The target is a DUF2147 domain-containing protein from Weeksellaceae; the sequence shown may be just one domain of it.

Target sequence: MKKFLWILILACNFAWAQMPDISNVWLNNSKPYIGTIGDRGQELKLKVNISEQNKKNDQEYFISGYSLVDENYAKFEGKVTITKYRDAKRKGVVFGEYELAEEAKGKHSGIFKGRFVYTFRWNKKTEKIEGQYIELIGDWKSYDGSLDFKTRLKNQ

The site lies mostly on beta strands, where the target displays a hydrophobic Ile50, aromatic Phe62, Tyr66 and Tyr73, and charged residues such as Glu52 and Lys75. Facing it is a helical minibinder of 71 residues.

Starting binder: MSVFEMYREVNRIADLLPGRVSIDTLELYNDKLVKLYYAYRDAARAGDEAGKRRTLRELAKLRAEIRRAAQ

Predicted structure:
């Protein structure tokens, strides 16, 4: 009797666990994420130009854009996947993973892969989100396997 | 044309820019192409067939501009 009720409640909760479409968050107000690649701290810019929630998986986002290291411009396509989120009345924290594949154009093409955190605050007076912070931490590995660099990027 | 086909067409047009163009030029044209992608997507979601056609006309103009810049 009580065990059947628990099963039904759990199933209903899964049906209601829809993630809102936050694809605009990944666009970062049309500004690049800026950070570093490699041990020398060489500047890395990564701009997301297109961001679309997957209609069949509301935790997954298709993204595309470009990366820039000095004069090395590379287009990429990939995914952002939300794996966990916490929501307090005044704060939100979203965790997940990203994997961004650059267009293959020789020795210096590869894959950005890592984890992200997205935090924000809710302003009850203005009913607006404030203090948005996004950090991406991971690596870039060349397709031929010869290069493996640590990466760290933040929104501006 | 589907929204996915528009994405592919925008990406193909961006590929017309050769590697010798400046980074500023690449960023300028990518920004313009992305704006047309979203204009098309928004028109498609709204059932706005006139908006879709208008966006495709603007894309054709931008493609011609990019081809001239790539010469």
């Amino acid at each position: 009797m009580k065990k059947f009720l628990w099963i039904l409640i759990l199933a209903c909760n899964f049906a209601w666990a829809q993630m809102p479409d936050i694809s605009n968050v990944w666009l970062n107000n049309s500004k690049p994420y800026i950070g570093t690649i490699g041990d020398r701290g060489q500047e890395l810019k990564l701009k997301v130009n297109i961001s679309e929630q997957n209609k069949k998986n509301d935790q997954e986002y298709f993204i595309s854009g470009y990366s820039l290291v000095d004069e090395n411009y590379a287009k990429f396509e990939g995914k952002v996947t939300i794996t966990k989120y916490r929501d307090a009345k005044r704060k939100g924290v979203v965790f997940g993973e990203y994997e961004l594949a650059e267009e293959a154009k020789g020795k210096h093409s590869g894959i950005f892969k890592g984890r992200f955190v997205y935090t924000f605050r809710w302003n009850k007076k203005t009913e607006k989100i404030e203090g948005q912070y996004i950090e991406l931490i991971g690596d870039w590995k060349s397709y031929d396997g010869s290069l493996d660099f640590k990466t760290r990027l933040k929104n501006q | 044309m589907s929204v996915f086909e528009m994405y592919r067409e925008v990406n193909r047009i961006a590929d017309l820019l050769p590697g010798r163009v400046s980074i500023d030029t690449l960023e300028l044209y990518n920004d313009k192409l992305v704006k047309l992608y979203y204009a098309y997507r928004d028109a498609a979601r709204a059932g706005d067939e006139a908006g879709k056609r208008r966006t495709l006309r603007e894309l054709a103009k931008l493609r011609a501009e990019i081809r001239r810049a790539a010469q």

All structures here are computed, and every verdict on binding comes from judging those models, not from measurement. Each round mutates the template, meaning the best binder so far, and is compared with it.

## Round 1: positions 26 and 38

Would L26V with Y38S bind the target more weakly than the template, or more strongly?

Prediction: much more weakly, most likely. In the binder's second helix, Leu26 rests against the target's Tyr73, while Tyr38 covers the target's Ile50 and hydrogen bonds to the backbone of Ser51. The variant finds no reliable pose. Both replacements are shorter and may fall short of their partners, but we cannot divide the blame.

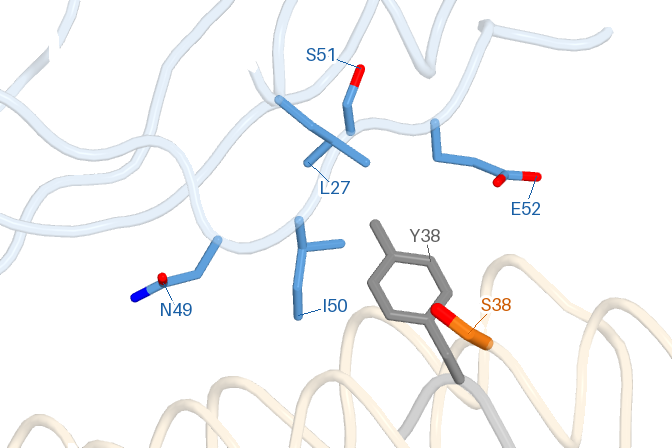
Y38S near the target's Ile50 and Ser51, with the old side chain gray, the new one orange and target residues blue. The close-ups each come from a single predicted structure, whose polar contacts are dashed; the description keeps to bonds found in a majority of the models.

## Round 2: positions 15, 27 and 31

Would ordering D15K, E27W and D31Y together give us a better binder?

Prediction: no, a far worse one. The binder's Asp15, in the first helix, forms a salt bridge with the target's Lys75. Its Glu27 hydrogen bonds to the target's Tyr66, and its Asp31 grazes Lys47. The variant cannot be placed with confidence. Putting lysine opposite lysine, and swapping acids for bulky rings, plausibly spoils the fit to this positively charged stretch.

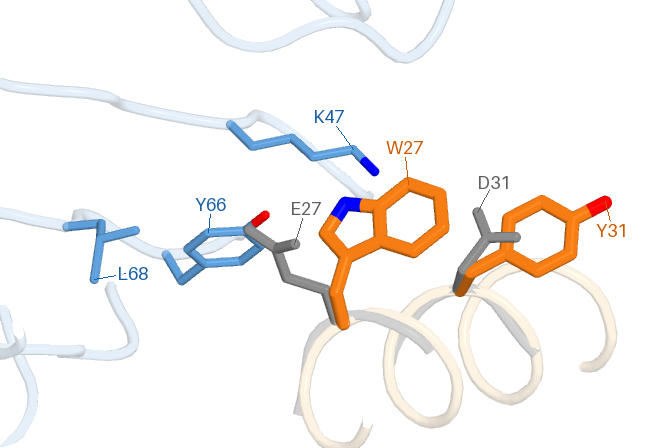
E27W and D31Y laid onto the earlier pose, beside the target's Lys47, Tyr66 and Leu68.

## Round 3: positions 23 and 26

Is the I23F, L26F variant worse at binding than the template?

Prediction: no, it is better. Phe23 keeps isoleucine's contacts with the target's Leu68 and Tyr73 and adds Tyr66. Phe26 extends beyond Tyr73 to the target's Tyr66 and Lys75. The binder's Pro18 and Val21 also engage Tyr73, though its Asn30 loses a hydrogen bond there. Broader cover of the tyrosines may explain the gain. Both mutations enter the template.

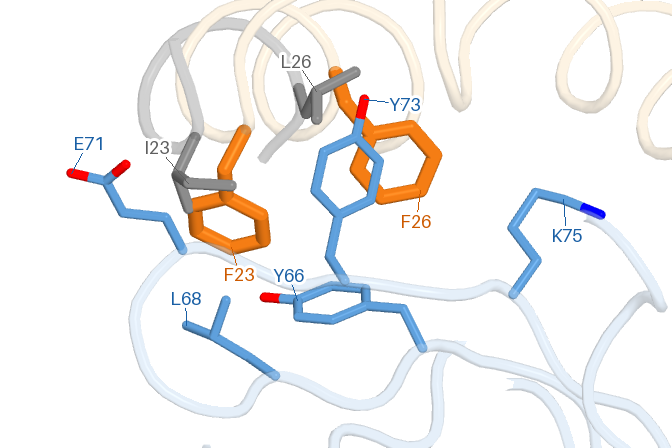
I23F and L26F among the target's Tyr66, Leu68, Tyr73 and Lys75.

## Round 4: positions 21 and 23

Frankly, is V21L with F23M bad news for binding?

Prediction: yes, binding suffers. The backbone of Val21, in the binder's loop, hydrogen bonds to the target's Tyr73; Leu21 makes no lasting contact. Met23 retains the target's Tyr66 and Leu68 but lets go of Tyr73. The binder's Pro18 leaves that ring too, and Asn11 and Ala14 leave the target's Lys75, suggesting that this whole end loosens.

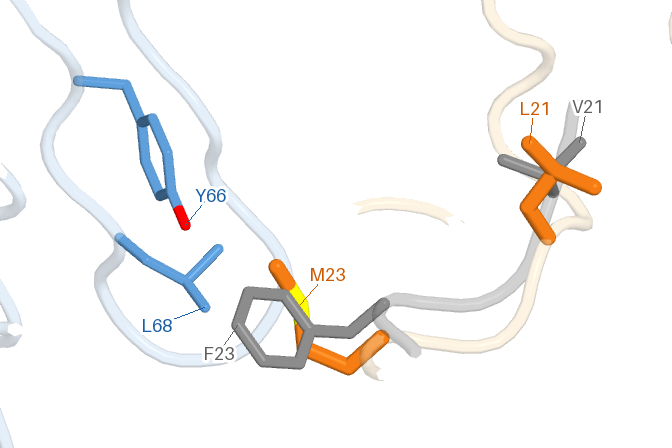
F23M and V21L, with the old binder laid onto the new pose, near the target's Tyr66 and Leu68.

## Round 5: positions 7 and 23

Would Y7F with F23P bind better or worse than the template?

Prediction: far worse. In the first helix, Phe7 still sits on the target's Ile50 and Ser64, but lacks tyrosine's hydroxyl for bonding to Glu77. Pro23 keeps the target's Tyr73 while abandoning Tyr66 and Leu68, and the binder's Asp15 loses its salt bridge. New contacts from the binder's Phe4 and Asn11 do not compensate. Proline, short and rigid, may be unable to cover this patch.

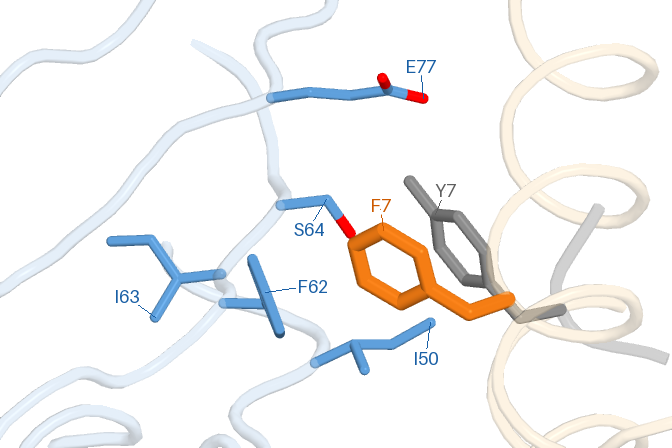
Y7F beside the target's Ile50, Phe62, Ser64 and Glu77.

## Round 6: positions 23, 26 and 31

How do F23W, F26N and D31E look for binding?

Prediction: poor; binding deteriorates sharply. The template's phenylalanines lie against the target's Tyr66 and Tyr73, and its Asp31 pairs with the target's Lys47. No convincing pose emerges for the variant. Glutamate preserves the charge, so crowding by tryptophan or a polar asparagine in a hydrophobic patch seems likelier, though neither is tested alone.

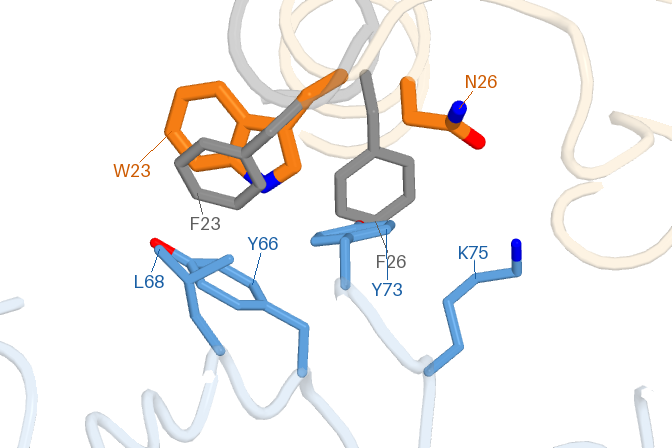
F23W and F26N near the target's Tyr66, Leu68, Tyr73 and Lys75.

## Round 7: positions 23 and 30

Would F23I with N30H bind more weakly than the template, or more strongly?

Prediction: more strongly, most likely. Restored Ile23 touches the target's Leu68 and Tyr73 but gives up Tyr66, against which the binder's Glu27 now settles. His30 keeps asparagine's hydrogen bond to the target's Asn49 and also packs against it. A ring that offers both polarity and surface may suit this spot, although the two mutations share the credit. Both are carried forward.

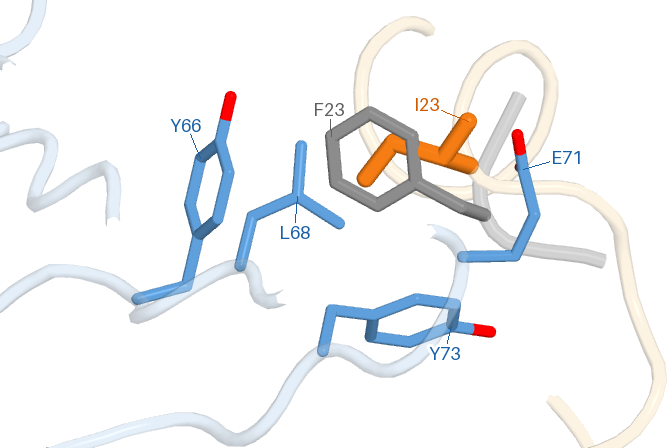
F23I beside the target's Tyr66, Leu68, Glu71 and Tyr73.

## Round 8: positions 7 and 41

Would ordering Y7K with R41Y get us a better binder?

Prediction: no, a much worse one. The binder's Tyr7 lies across the target's Ile50, Phe62 and Ser64, and Arg41, late in the second helix, forms a salt bridge with the target's Glu52. The variant's placement is uncertain. Lysine might pair with the target's Glu77, but it is probably a poor substitute for a flat ring on this surface.

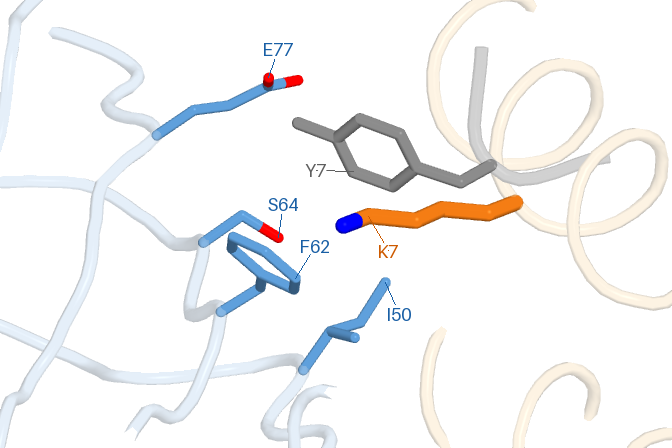
Y7K near the target's Ile50, Phe62, Ser64 and Glu77.

## Round 9: positions 18 and 21

Is the P18A, V21M variant a worse binder than the template?

Prediction: yes, far worse. In the binder's loop, Pro18 only brushes the target's Tyr73, and Ala18 only brushes Glu103. Met21 preserves the backbone hydrogen bond to Tyr73, while the binder's Asn11 loses a backbone bond to the target's Lys75. Such small contact changes do not explain so large a drop.

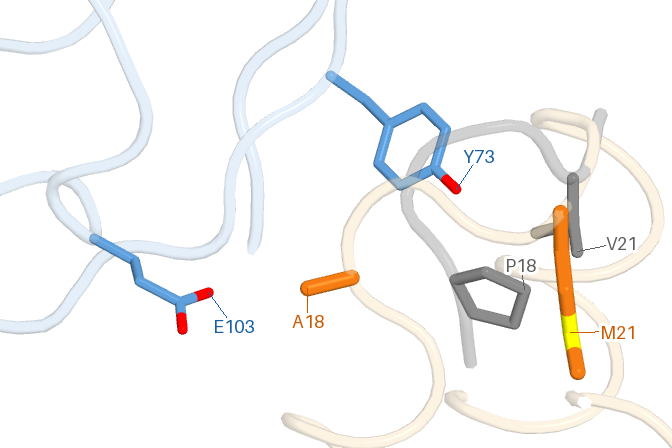
V21M and P18A near the target's Tyr73 and Glu103.

## Round 10: positions 7, 18 and 41

Are Y7F, P18I and R41K together bad news for binding?

Prediction: no, the news is neutral. Phe7 forfeits the hydrogen bond to the target's Glu77 but keeps its packing and adds Ile63. Ile18 reaches the target's Tyr73, Lys75 and Lys105, and Lys41 maintains the salt bridge to Glu52. The binder's His30 loses its bond to the target's Asn49. Gains and losses may cancel, and the template stays.

Since Y7F is tolerated here, F23P becomes the likelier culprit in round 5.

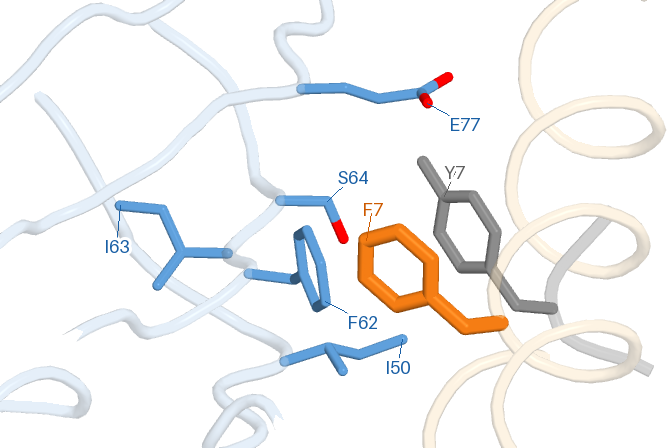
Y7F against the target's Ile50, Phe62, Ile63 and Ser64, with Glu77 nearby.

## Round 11: positions 11, 26 and 41

Would the combination of N11Q, F26L and R41Y bind better or worse?

Prediction: better than the template. Gln11, in the first helix, still hydrogen bonds to the target's Lys75, though the backbone bond goes. Leu26 keeps the target's Tyr66 and Tyr73 but releases Lys75. Tyr41 rests on the target's Glu52 without a salt bridge. Meanwhile the binder's Tyr7 gains a hydrogen bond to the target's Ser64 and packing against Glu77, as contacts around Tyr73 reshuffle.

The gain may reflect a better overall seating, and no single mutation can claim it. All three join the template. Tyr41's presence here also points to Y7K as the trouble in round 8.

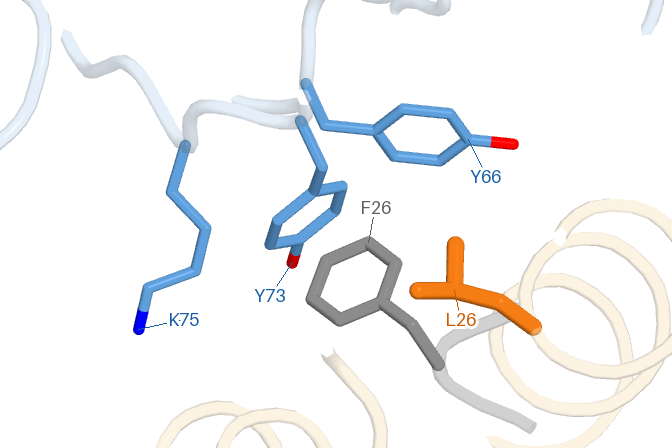
F26L beside the target's Tyr66, Tyr73 and Lys75.

## Round 12: positions 8 and 15

What is the outlook for R8L with D15S?

Prediction: poor, with binding falling steeply. The binder's Arg8 hardly meets the target's Glu77, whereas its Asp15 pairs with Lys75. The variant has no dependable pose. Serine would relieve the like-charge encounter with the target's Glu103, but losing the salt bridge plausibly costs more.

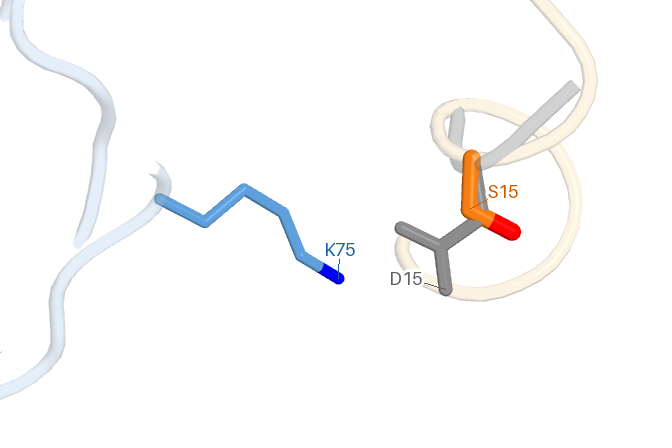
D15S laid onto the earlier pose, opposite the target's Lys75.

## Round 13: positions 15 and 38

Would D15N with Y38F bind more weakly or more strongly?

Prediction: far more weakly, most likely. Both mutations nearly preserve shape, yet the model cannot settle on a pose. Asparagine lacks the charge that Asp15 offers the target's Lys75. Phenylalanine could still cover the target's Leu27 and Ile50, but lacks Tyr38's hydroxyl for the Ser51 backbone. Either polar link may be decisive.

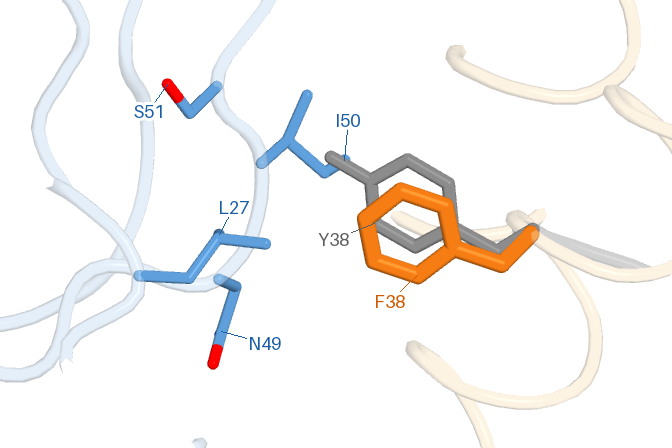
Y38F laid onto the earlier pose, near the target's Leu27, Ile50 and Ser51.

## Round 14: positions 34 and 38

Would we get a better binder by ordering V34T with Y38L?

Prediction: no, a far worse one. The binder's Val34 leans on the target's Asn49, one helical turn from Tyr38 and its hold on Ile50 and Ser51. No trustworthy complex results. Threonine makes a nonpolar contact more polar, while leucine discards both ring and hydroxyl, so suspicion falls on position 38 again.

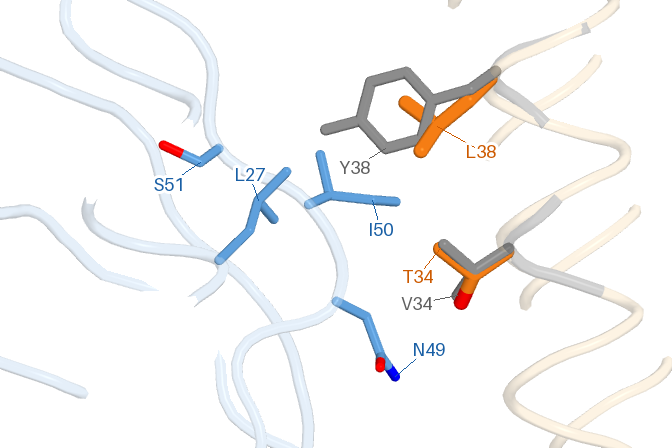
Y38L and V34T laid onto the earlier pose, by the target's Leu27, Asn49, Ile50 and Ser51.

## Round 15: positions 26 and 27

Does L26F with E27S bind worse than the template?

Prediction: yes, much worse. The binder's Leu26 contacts the target's Tyr66 and Tyr73. Its Glu27 lies along the target's Tyr66 and Leu68 and forms a salt bridge with Lys45. The variant's pose is unresolved. Phe26 served in earlier templates, so the likelier cause is serine, which has neither glutamate's reach nor its charge.

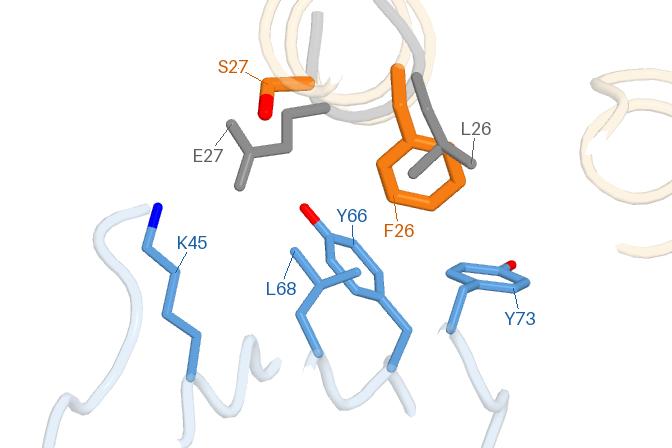
L26F and E27S laid onto the earlier pose, near the target's Lys45, Tyr66, Leu68 and Tyr73.

## Round 16: positions 26 and 34

Honestly, does L26I with V34D spell trouble for binding?

Prediction: yes, binding suffers badly. The template's Leu26 fits against the target's tyrosines and its Val34 against Asn49, but the variant gains no secure placement. Isoleucine branches close to the backbone, like valine in round 1, and may fit awkwardly. Aspartate could also be costly, burying a charge where a nonpolar group sat.

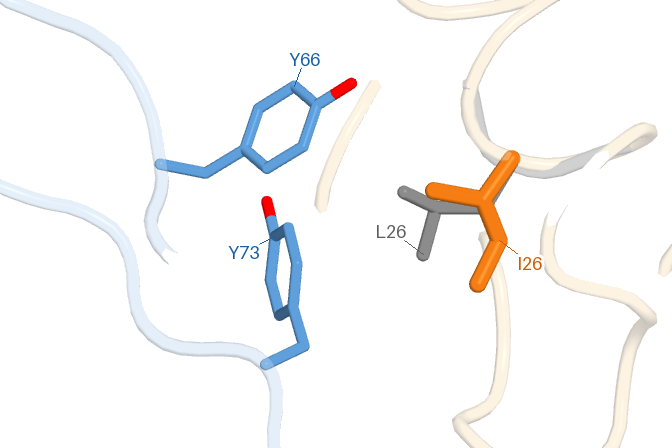
L26I laid onto the earlier pose, beside the target's Tyr66 and Tyr73.

## Round 17: positions 27 and 38

Would E27Q with Y38F bind better or worse than the template?

Prediction: much worse. Glutamine matches Glu27's length but cannot form its salt bridge with the target's Lys45, and Phe38 again lacks the hydroxyl for the target's Ser51 backbone. No pose is well supported. Preserving shape is apparently not enough, though we cannot tell which loss dominates.

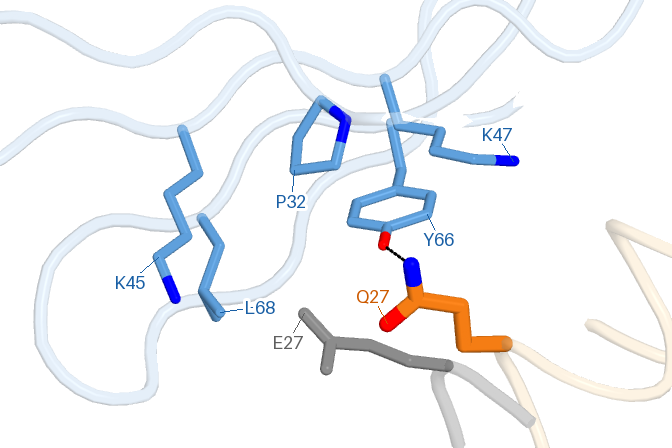
E27Q near the target's Lys45, Lys47, Tyr66 and Leu68.

## Round 18: positions 15 and 30

How does D15S with H30Y look for binding?

Prediction: poor; binding declines greatly. The template's His30 hydrogen bonds to the target's Asn49 and Tyr73 while nestling against Tyr66 and Tyr73. The variant yields no credible pose. Tyrosine may be too large here, but D15S also removes the salt bridge to the target's Lys75 and could account for the result alone.

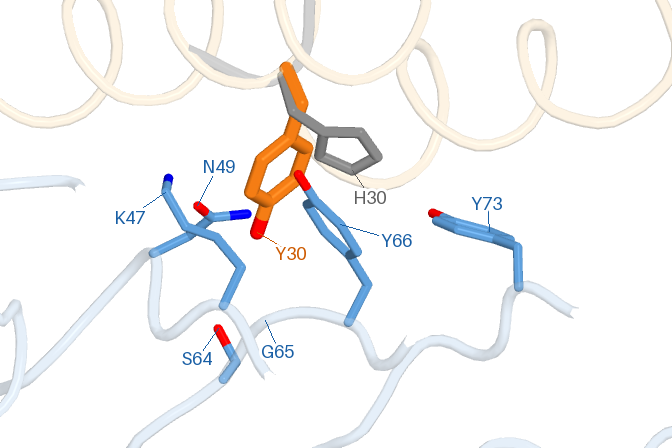
H30Y laid onto the earlier pose, among the target's Asn49, Tyr66 and Tyr73.

## What the target wants

The best design is the template from round 11, which differs from the start by N11Q, N30H and R41Y. Its interface is modelled with confidence, and it is predicted to bind far better than the starting binder.

Final binder: MSVFEMYREVQRIADLLPGRVSIDTLELYHDKLVKLYYAYYDAARAGDEAGKRRTLRELAKLRAEIRRAAQ

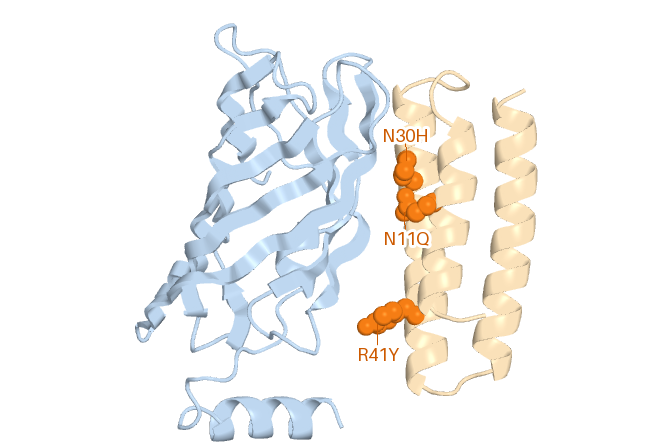
The final complex, with the target pale blue, the binder pale orange and side chains that differ from the start as orange spheres.

The predictions favor aromatic rings on either side of the target's Ile50: tyrosine at binder position 38, with its hydroxyl reaching the Ser51 backbone, and tyrosine or perhaps phenylalanine at 7. The binder's Tyr37 and Tyr41 meet the target's Glu52, where a positive charge at 41 appears optional.

Over the target's Tyr66, Leu68 and Tyr73, the models favor hydrophobic side chains: isoleucine or phenylalanine at binder position 23, and leucine or phenylalanine at 26. Next to them, His30 supplies hydrogen bonds and packing, and Val34 a small nonpolar contact with the target's Asn49.

They also favor acids opposite the target's lysines, with the binder's Asp15 facing Lys75, Glu27 facing Lys45 and Asp31 facing Lys47. The binder's Gln11 adds a hydrogen bond to Lys75.

Every variant that replaces Asp15, Val21, Glu27, Val34 or Tyr38 is predicted to bind worse. Because mutations always come in groups, these warnings are inferences, but the predictions argue against neutralizing the acids, removing Tyr38's hydroxyl, or putting lysine at 7, proline at 23, or a polar or beta-branched side chain at 26.